# Fitting a nanobody to chlorite dismutase

This site on chlorite dismutase from Glycomyces posed a problem of mixed chemistry. Acidic and basic side chains lay among small nonpolar patches across helices, strands and loops, so a binder had to cover the surface without leaving buried charges unpaired. All structures here were computed, and every verdict on binding came from a prediction of interface quality rather than a measurement.

Target sequence: MSATYLLTTELPVQADRADEAVDAWSELLAAAADKDRALYRCLEANTLLELRALTGLDEIAAADADFEPQWNTVGPYAAGDFRRQALRFVEAPKEPGTALPVTPYVQLRYVEVKPQAYEAYRAWREATVFDVVRDAEEVESFSTYHTVVSTQPGVLFLSGFSCAPEQYQRPFSSDRFTEMVQQAGDRYFAGGPGGLQTRCYERVDA

Starting nanobody: QVQLQESGGGLVQPGGSLRLSCAASGTTFKDNYMGWYRQAPGKERELVASIFGNGKTNYAESVEGRFTISRDNVKNTLYLQMNSLKPEDTAMYYCRDNYYDSWGQGTQVTVSS

A model of the two together, with the target as the first chain:
């Protein structure tokens, strides 16, 4: 079952200090002995990502105890500041079977859909994008979330995969899918067809 | 809104070389996962080469050792150097920015005697 709530933490890190940042963050996670957290390294930029599964928003109070240790221990390697979001689970065309994906890779895709367009967008994506997702063997899990607390775009897609990142792109590189992305942008996205943001991440083994 | 424009295609003899360019406008592609794809008539679009924001590259087996992908983040331009061209490299070549899930309109490469 996908996590009921997701707490994401991202940190841009200095390119020449990325391995040190990974080691420091990994040690914090190992000491916590908490299976509801996973650390990732962005494949595209020098950014680290932690995904944390929550069963309720009251668990943010417990998660707050981790923020100062992250600041003190990982912060020396940072190229920017920590950015965090709390999101609520919406639906999963492919359930991961666990609170967080267990795959070596995840993709996060953010889109901004105006509140008044959101229900129409959900119906449209169910009949279009999610059909592609369900048919694609490359996609092992695919869960959707919406922000509860964030200054970032409100819709998040979290997918898991084990194939090479370039192979993962295959079901999404067709003319048909390209048209779907164009339609979504024209009809629903606040920024138009370019109003989505996508990053791929590789899981860091603790 | 990002817009991608490919250039540098053309007609070349087997064994020749071409350099494709993809210029981005409207925003930067810094740190974005970029790629070159190609599509021959009647075939599916296939990945030729890709490059991550950190500079790591990947190549299709059919072009490895002959093609080189590179990027210039200051100019917002992606390149594909194509050497030792073969007739089977004939295709429409497309630039893709995976971060925005955006495609260019393509540039034709034709390799024939």

Numbering ran sequentially along each chain, not by an antibody scheme. Initially, the binder's CDR1 and CDR2 loops covered target L43 to A45 and the helix bearing target E166. CDR3 lay along the strand around target T198, and the framework reached target S173 and D175.

## Variant 1

F52->Y + N54->R + Y99->W was strongly disfavored by the calculation relative to the start. In CDR2, F52 had rested against target L43, E44 and P165, while Y99 in CDR3 had hydrogen-bonded to target Q197 and T198. Three larger side chains may have crowded the interface, but no reliable complex emerged to show it.

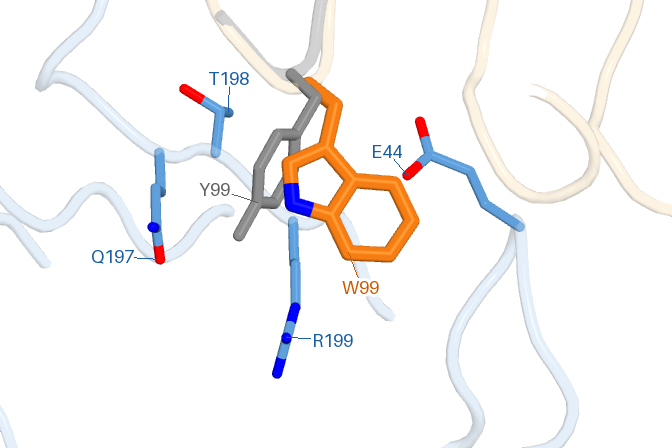
Y99->W near target E44, Q197, T198 and R199, with the old side chain gray, the new one orange and target residues blue. Only one of the repeated predictions is pictured each time, with dashes for its possible hydrogen bonds; only those that persist from model to model count as bonds in the text.

## Variant 2

D31->F + N32->V + F52->N + N54->D was far inferior to the start by the score. D31 in CDR1 had touched target A45 and bonded through its backbone to target R199. The new placement was uncertain, though putting asparagine beside nonpolar target L43 and aspartate near acidic target E44 were plausible costs.

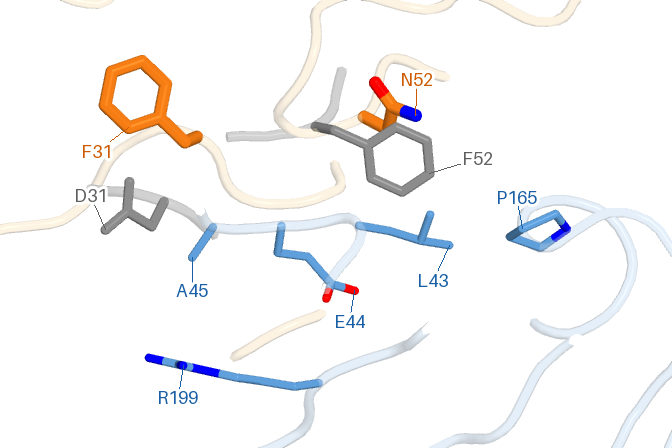
F52->N and D31->F beside target L43, E44, A45, P165 and R199.

## Variant 3

The calculation heavily disfavored K30->Q + N32->Y + N58->D. The two CDR1 positions had contributed little contact, whereas N58 in CDR2 had hydrogen-bonded to target E166. Aspartate could have turned that bond into repulsion, although the variant had no dependable structure to confirm this.

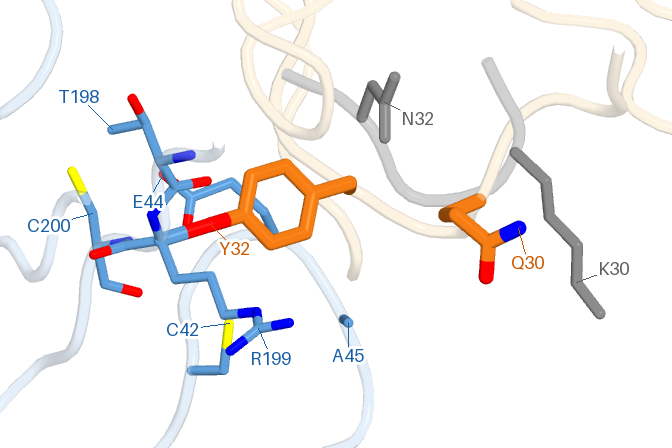
N32->Y and K30->Q with target E44, A45, T198 and R199.

## Variant 4

Y33->R + Y100->V + D101->P also proved much inferior by the score. Y33 in CDR1 had leaned on target E44 and Q169, and D101 in CDR3 had formed a salt bridge with target R109. Proline lacked the charge for that bridge and may have strained the loop. How the variant would sit remained unresolved.

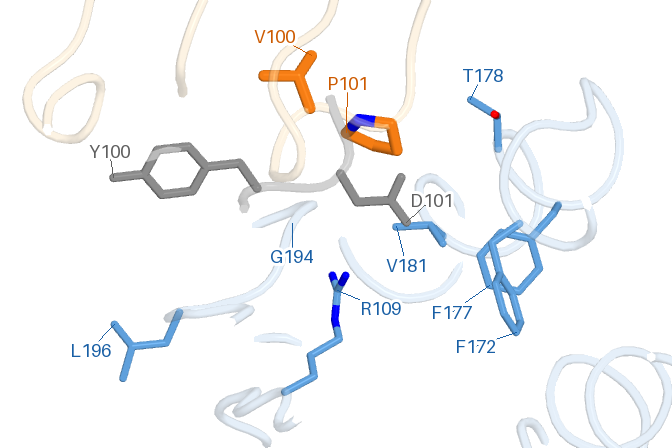
D101->P and Y100->V among target R109, F177, V181 and L196.

## Variant 5

With Y99->F + Y100->G + D101->P, the design was sharply disfavored, and the start remained the running best. These CDR3 substitutions removed the hydroxyl that had bonded to target Q197 and the carboxylate paired with target R109. Either loss, or the flexibility of glycine, might explain why no convincing complex was predicted.

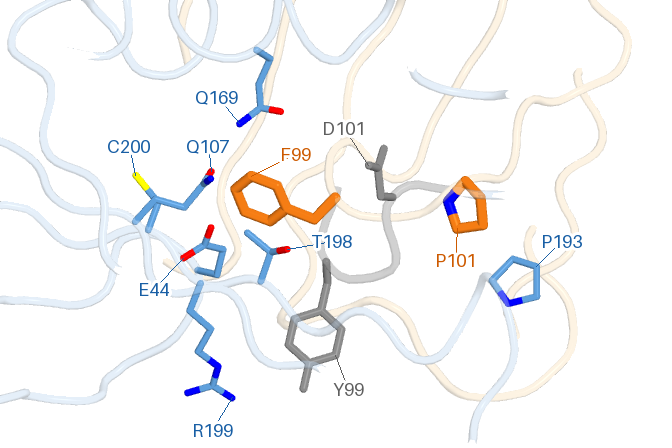
Y99->F and D101->P with target E44, Q169, T198 and R199.

## Variant 6

Y33->W + F52->I + N58->F was favored by the calculation and became the running best. W33 kept the tyrosine's contacts with target E44 and Q169 and extended to target P165, E166 and C200. The smaller I52 only grazed target L43 and E44, while F58 lay against target E166 without the former hydrogen bond. The broad indole probably compensated by taking over target P165 from position 52, although no substitution was tested alone.

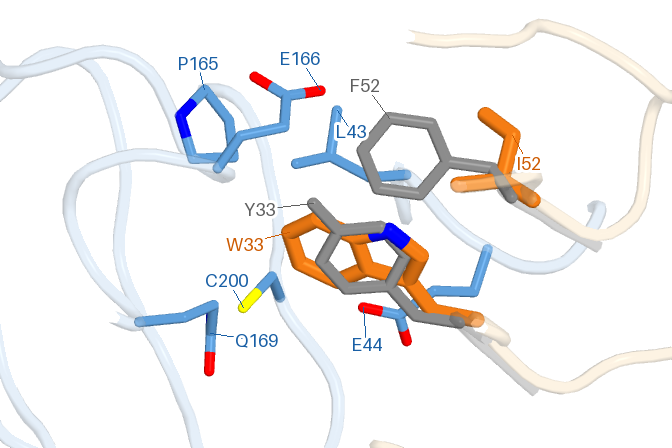
Y33->W and F52->I against target L43, E44, P165, E166, Q169 and C200.

## Variant 7

D31->Q + Y99->D + Y100->W was far inferior by the score to the new running best. The ring of Y99 had covered target Q197 through R199. Aspartate gave up that surface and may have been repelled by nearby target E44, but the new contacts could not be assigned reliably.

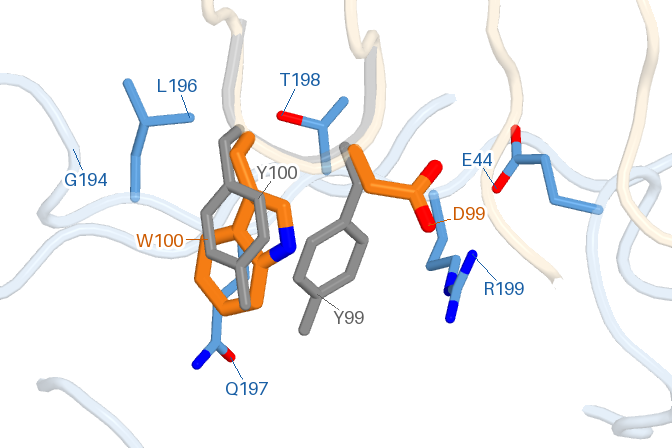
Y99->D and Y100->W, laid onto the earlier design's pose, near target E44 and L196 through R199.

## Variant 8

N32->Q + K56->R + T57->I + Y99->N was superior by the score, and all four substitutions were carried forward. In CDR2, K56 had made no lasting contact, but R56 lay against target P165 and formed a salt bridge with target E166. N99 exchanged the tyrosine's bond to target Q197 for one to target E44. It kept the backbone pairing with target T198 and also bonded to that backbone through its amide.

Q32 remained marginal and I57 had no persistent partner. Nearby, binder I52 and N54 settled against target L43, with N54 bonding to its backbone, while binder G53 lost a backbone bond to target E44. Supplying side-chain partners for both target glutamates was a plausible source of the gain.

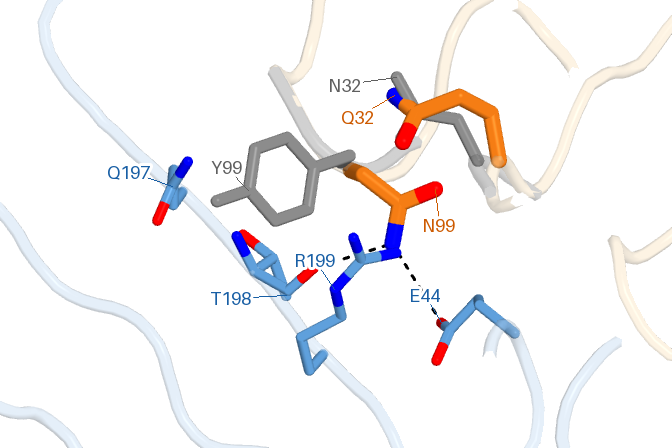
Y99->N and N32->Q beside target E44, Q197, T198 and R199.

## Variant 9

The calculation strongly disfavored S50->V + R56->K + F58->Y. Despite retaining a positive charge, K56 lost both the salt bridge to target E166 and the contact with target P165. V50 and Y58 behaved much like their predecessors, while binder N54 lost its hold on target L43. The pattern suggested that arginine's reach and flat guanidinium group mattered beyond charge alone.

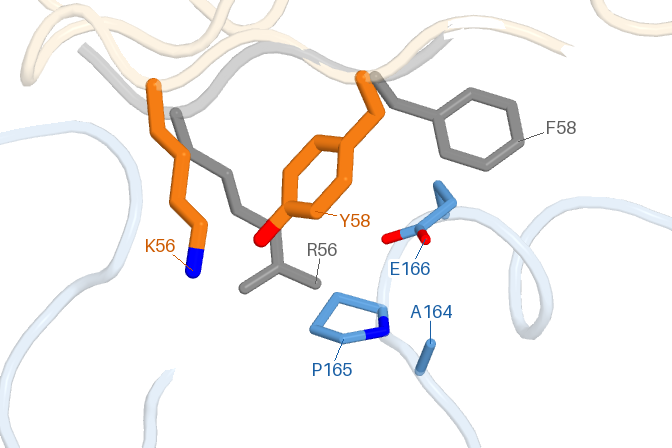
R56->K and F58->Y near target A164, P165 and E166.

## Variant 10

I52->R + N54->F + N99->L came out far inferior by the score. I52 had fitted against target L43 and E44, and the two asparagines had bonded to target L43, E44 and T198. Neither phenylalanine nor leucine could supply those side-chain bonds, a likely penalty, though the modelled arrangement was too uncertain to interpret.

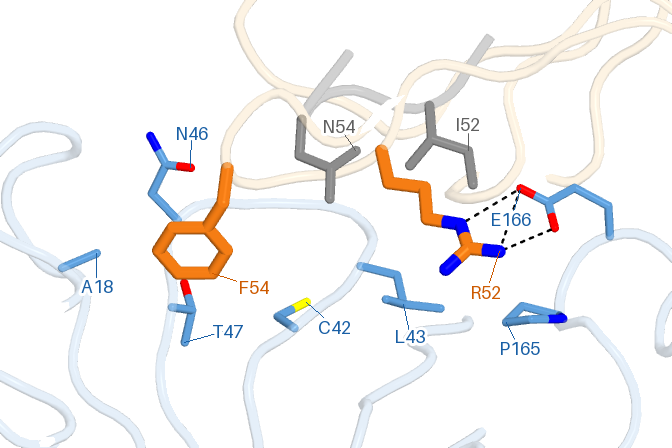
N54->F and I52->R with target L43, N46, P165 and E166.

## Variant 11

R56->I + F58->L + N99->L was disfavored by a wide margin. It replaced the binder's polar partners for target E166 and E44 with hydrocarbon and removed the ring beside target E166. No trustworthy placement was found, perhaps because covering those carboxylates now meant displacing water with little in return.

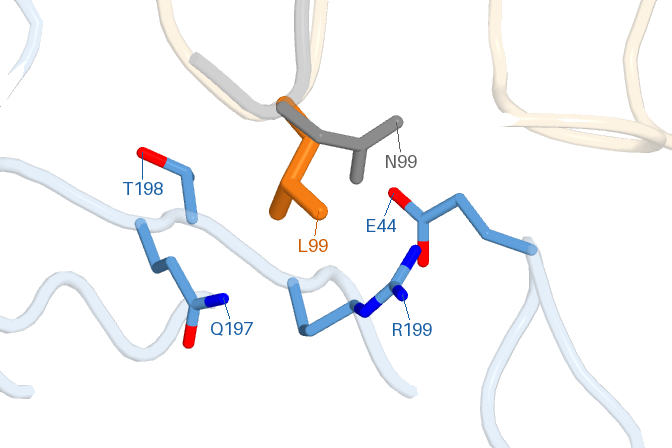
N99->L, overlaid on the earlier design's pose, beside target E44, Q197, T198 and R199.

## Variant 12

By the score, T28->I + D31->N + W33->F + N54->K was greatly inferior. In CDR1, N31 lost the contacts with target A45 and R199, whereas F33 reached the same residues as tryptophan and I28 stayed uninvolved. In CDR2, K54 left target L43 and merely brushed target A15 and N46. A looser fit around this target loop seemed the likeliest cause, although the smaller ring could have contributed.

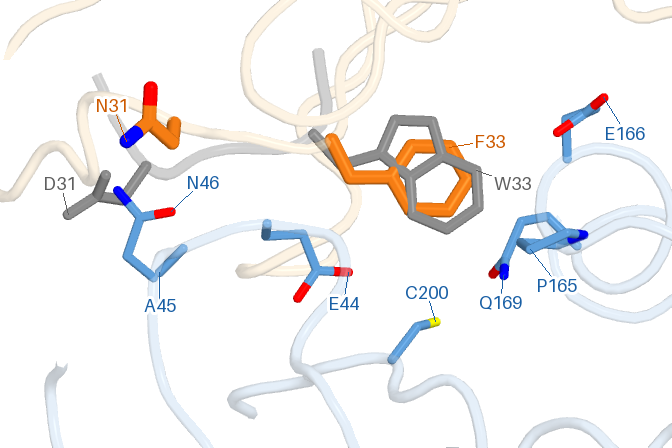
W33->F and D31->N among target E44, A45, P165, E166, Q169 and C200.

## Variant 13

F58->M + Y100->D + D101->I was heavily disfavored by the calculation. I101 nestled against nonpolar target F177, V181 and L196 but surrendered the salt bridge to target R109. D100 lost the tyrosine's contact with target Q197, while M58 still touched target E166. The extra nonpolar contact, even with new hydrogen bonds elsewhere, apparently could not repay the losses.

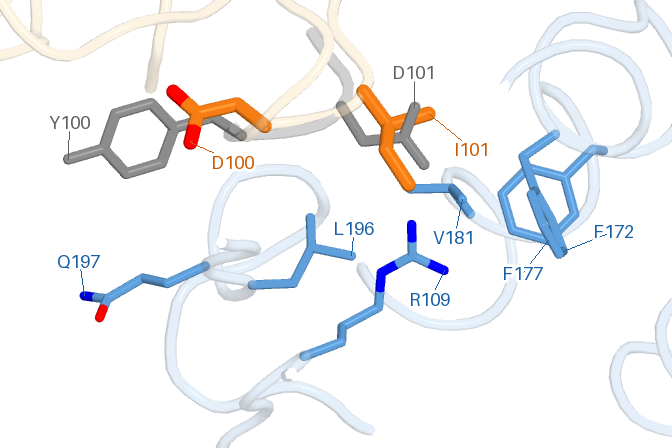
D101->I and Y100->D near target R109, F177, V181, L196 and Q197.

## Variant 14

D31->N + N54->M + N98->D was much inferior by the score, leaving variant 8 as the running best. Methionine could not reproduce the bond from N54 to the backbone of target L43. N98 in CDR3 had only skimmed target Q169 and T198, so a charge there may have gone unpaired. Without a credible complex, the cause stayed open.

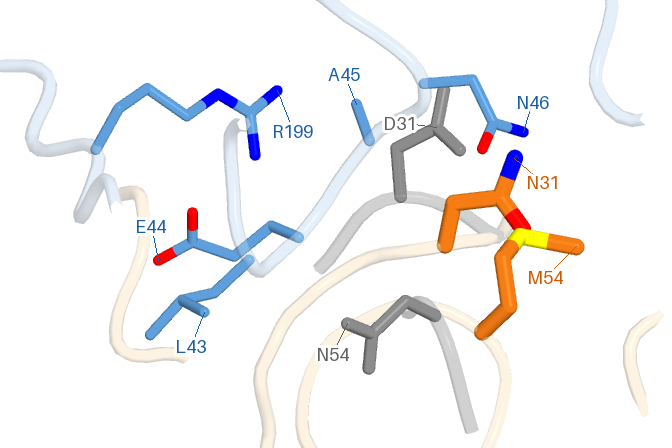
N54->M and D31->N, placed on the earlier design's pose, with target L43, E44, A45 and R199.

## Variant 15

The calculation favored Q32->R + N98->I + Y100->L, making it the running best. I98 fitted against target Q169, where asparagine had made only glancing contact, and binder N99 gained a backbone bond to target T198. R32 scarcely reached target E44, and L100 left target Q197 for a light touch on target L196. Binder W33 and N54 also lost close contact with target E44 and L43, respectively. Better seating of CDR3 may have helped, but these mixed changes did not fully explain the gain.

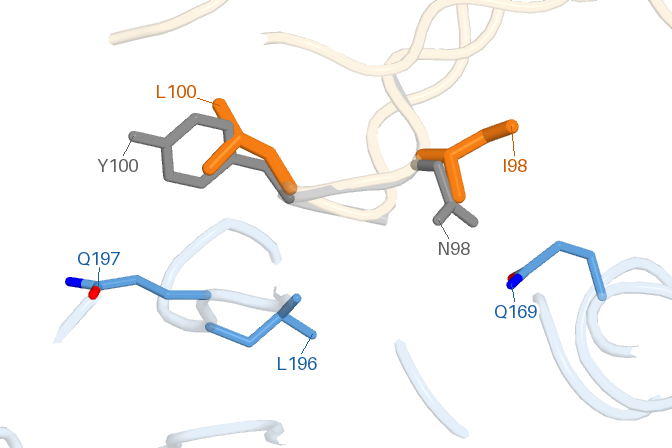
N98->I and Y100->L beside target Q169, L196 and Q197.

## The resulting design

Variant 15 was the overall best, far superior to the start by the score. It combined the substitutions of variants 6, 8 and 15, and its interface was predicted with confidence.

Final sequence: QVQLQESGGGLVQPGGSLRLSCAASGTTFKDRWMGWYRQAPGKERELVASIIGNGRIFYAESVEGRFTISRDNVKNTLYLQMNSLKPEDTAMYYCRDINLDSWGQGTQVTVSS

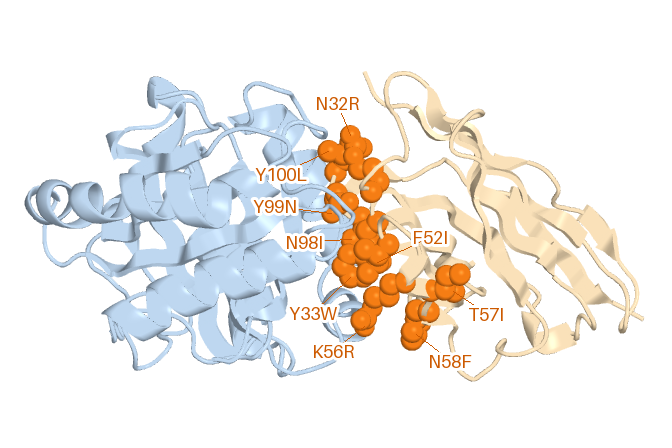
The whole final complex, with the target pale blue, the binder pale orange and side chains that differ from the start as orange spheres.

## What the target wanted

Because substitutions always came in groups, preferences at single positions remained inferences. Around target P165, E166 and Q169, the predictions favored broad nonpolar cover from binder W33, F58 and I98, with R56 pairing the glutamate. At target L43 and E44 they favored a compact hydrophobe at binder position 52 and a short amide at 99, which linked target E44 to the backbone of target T198.

Every favored design also retained binder D31, N54 and D101, the last paired with target R109. Binder Y37, Q39, R45, R96 and W103 engaged target F172, S173 and D175 in the final model, though alternatives there were never tried.

The predictions argued against combinations that replaced D31, N54 or D101, put lysine or isoleucine at 56, or placed aspartate near the target's glutamates. They favored added nonpolar surface where the target's charged groups kept a polar partner.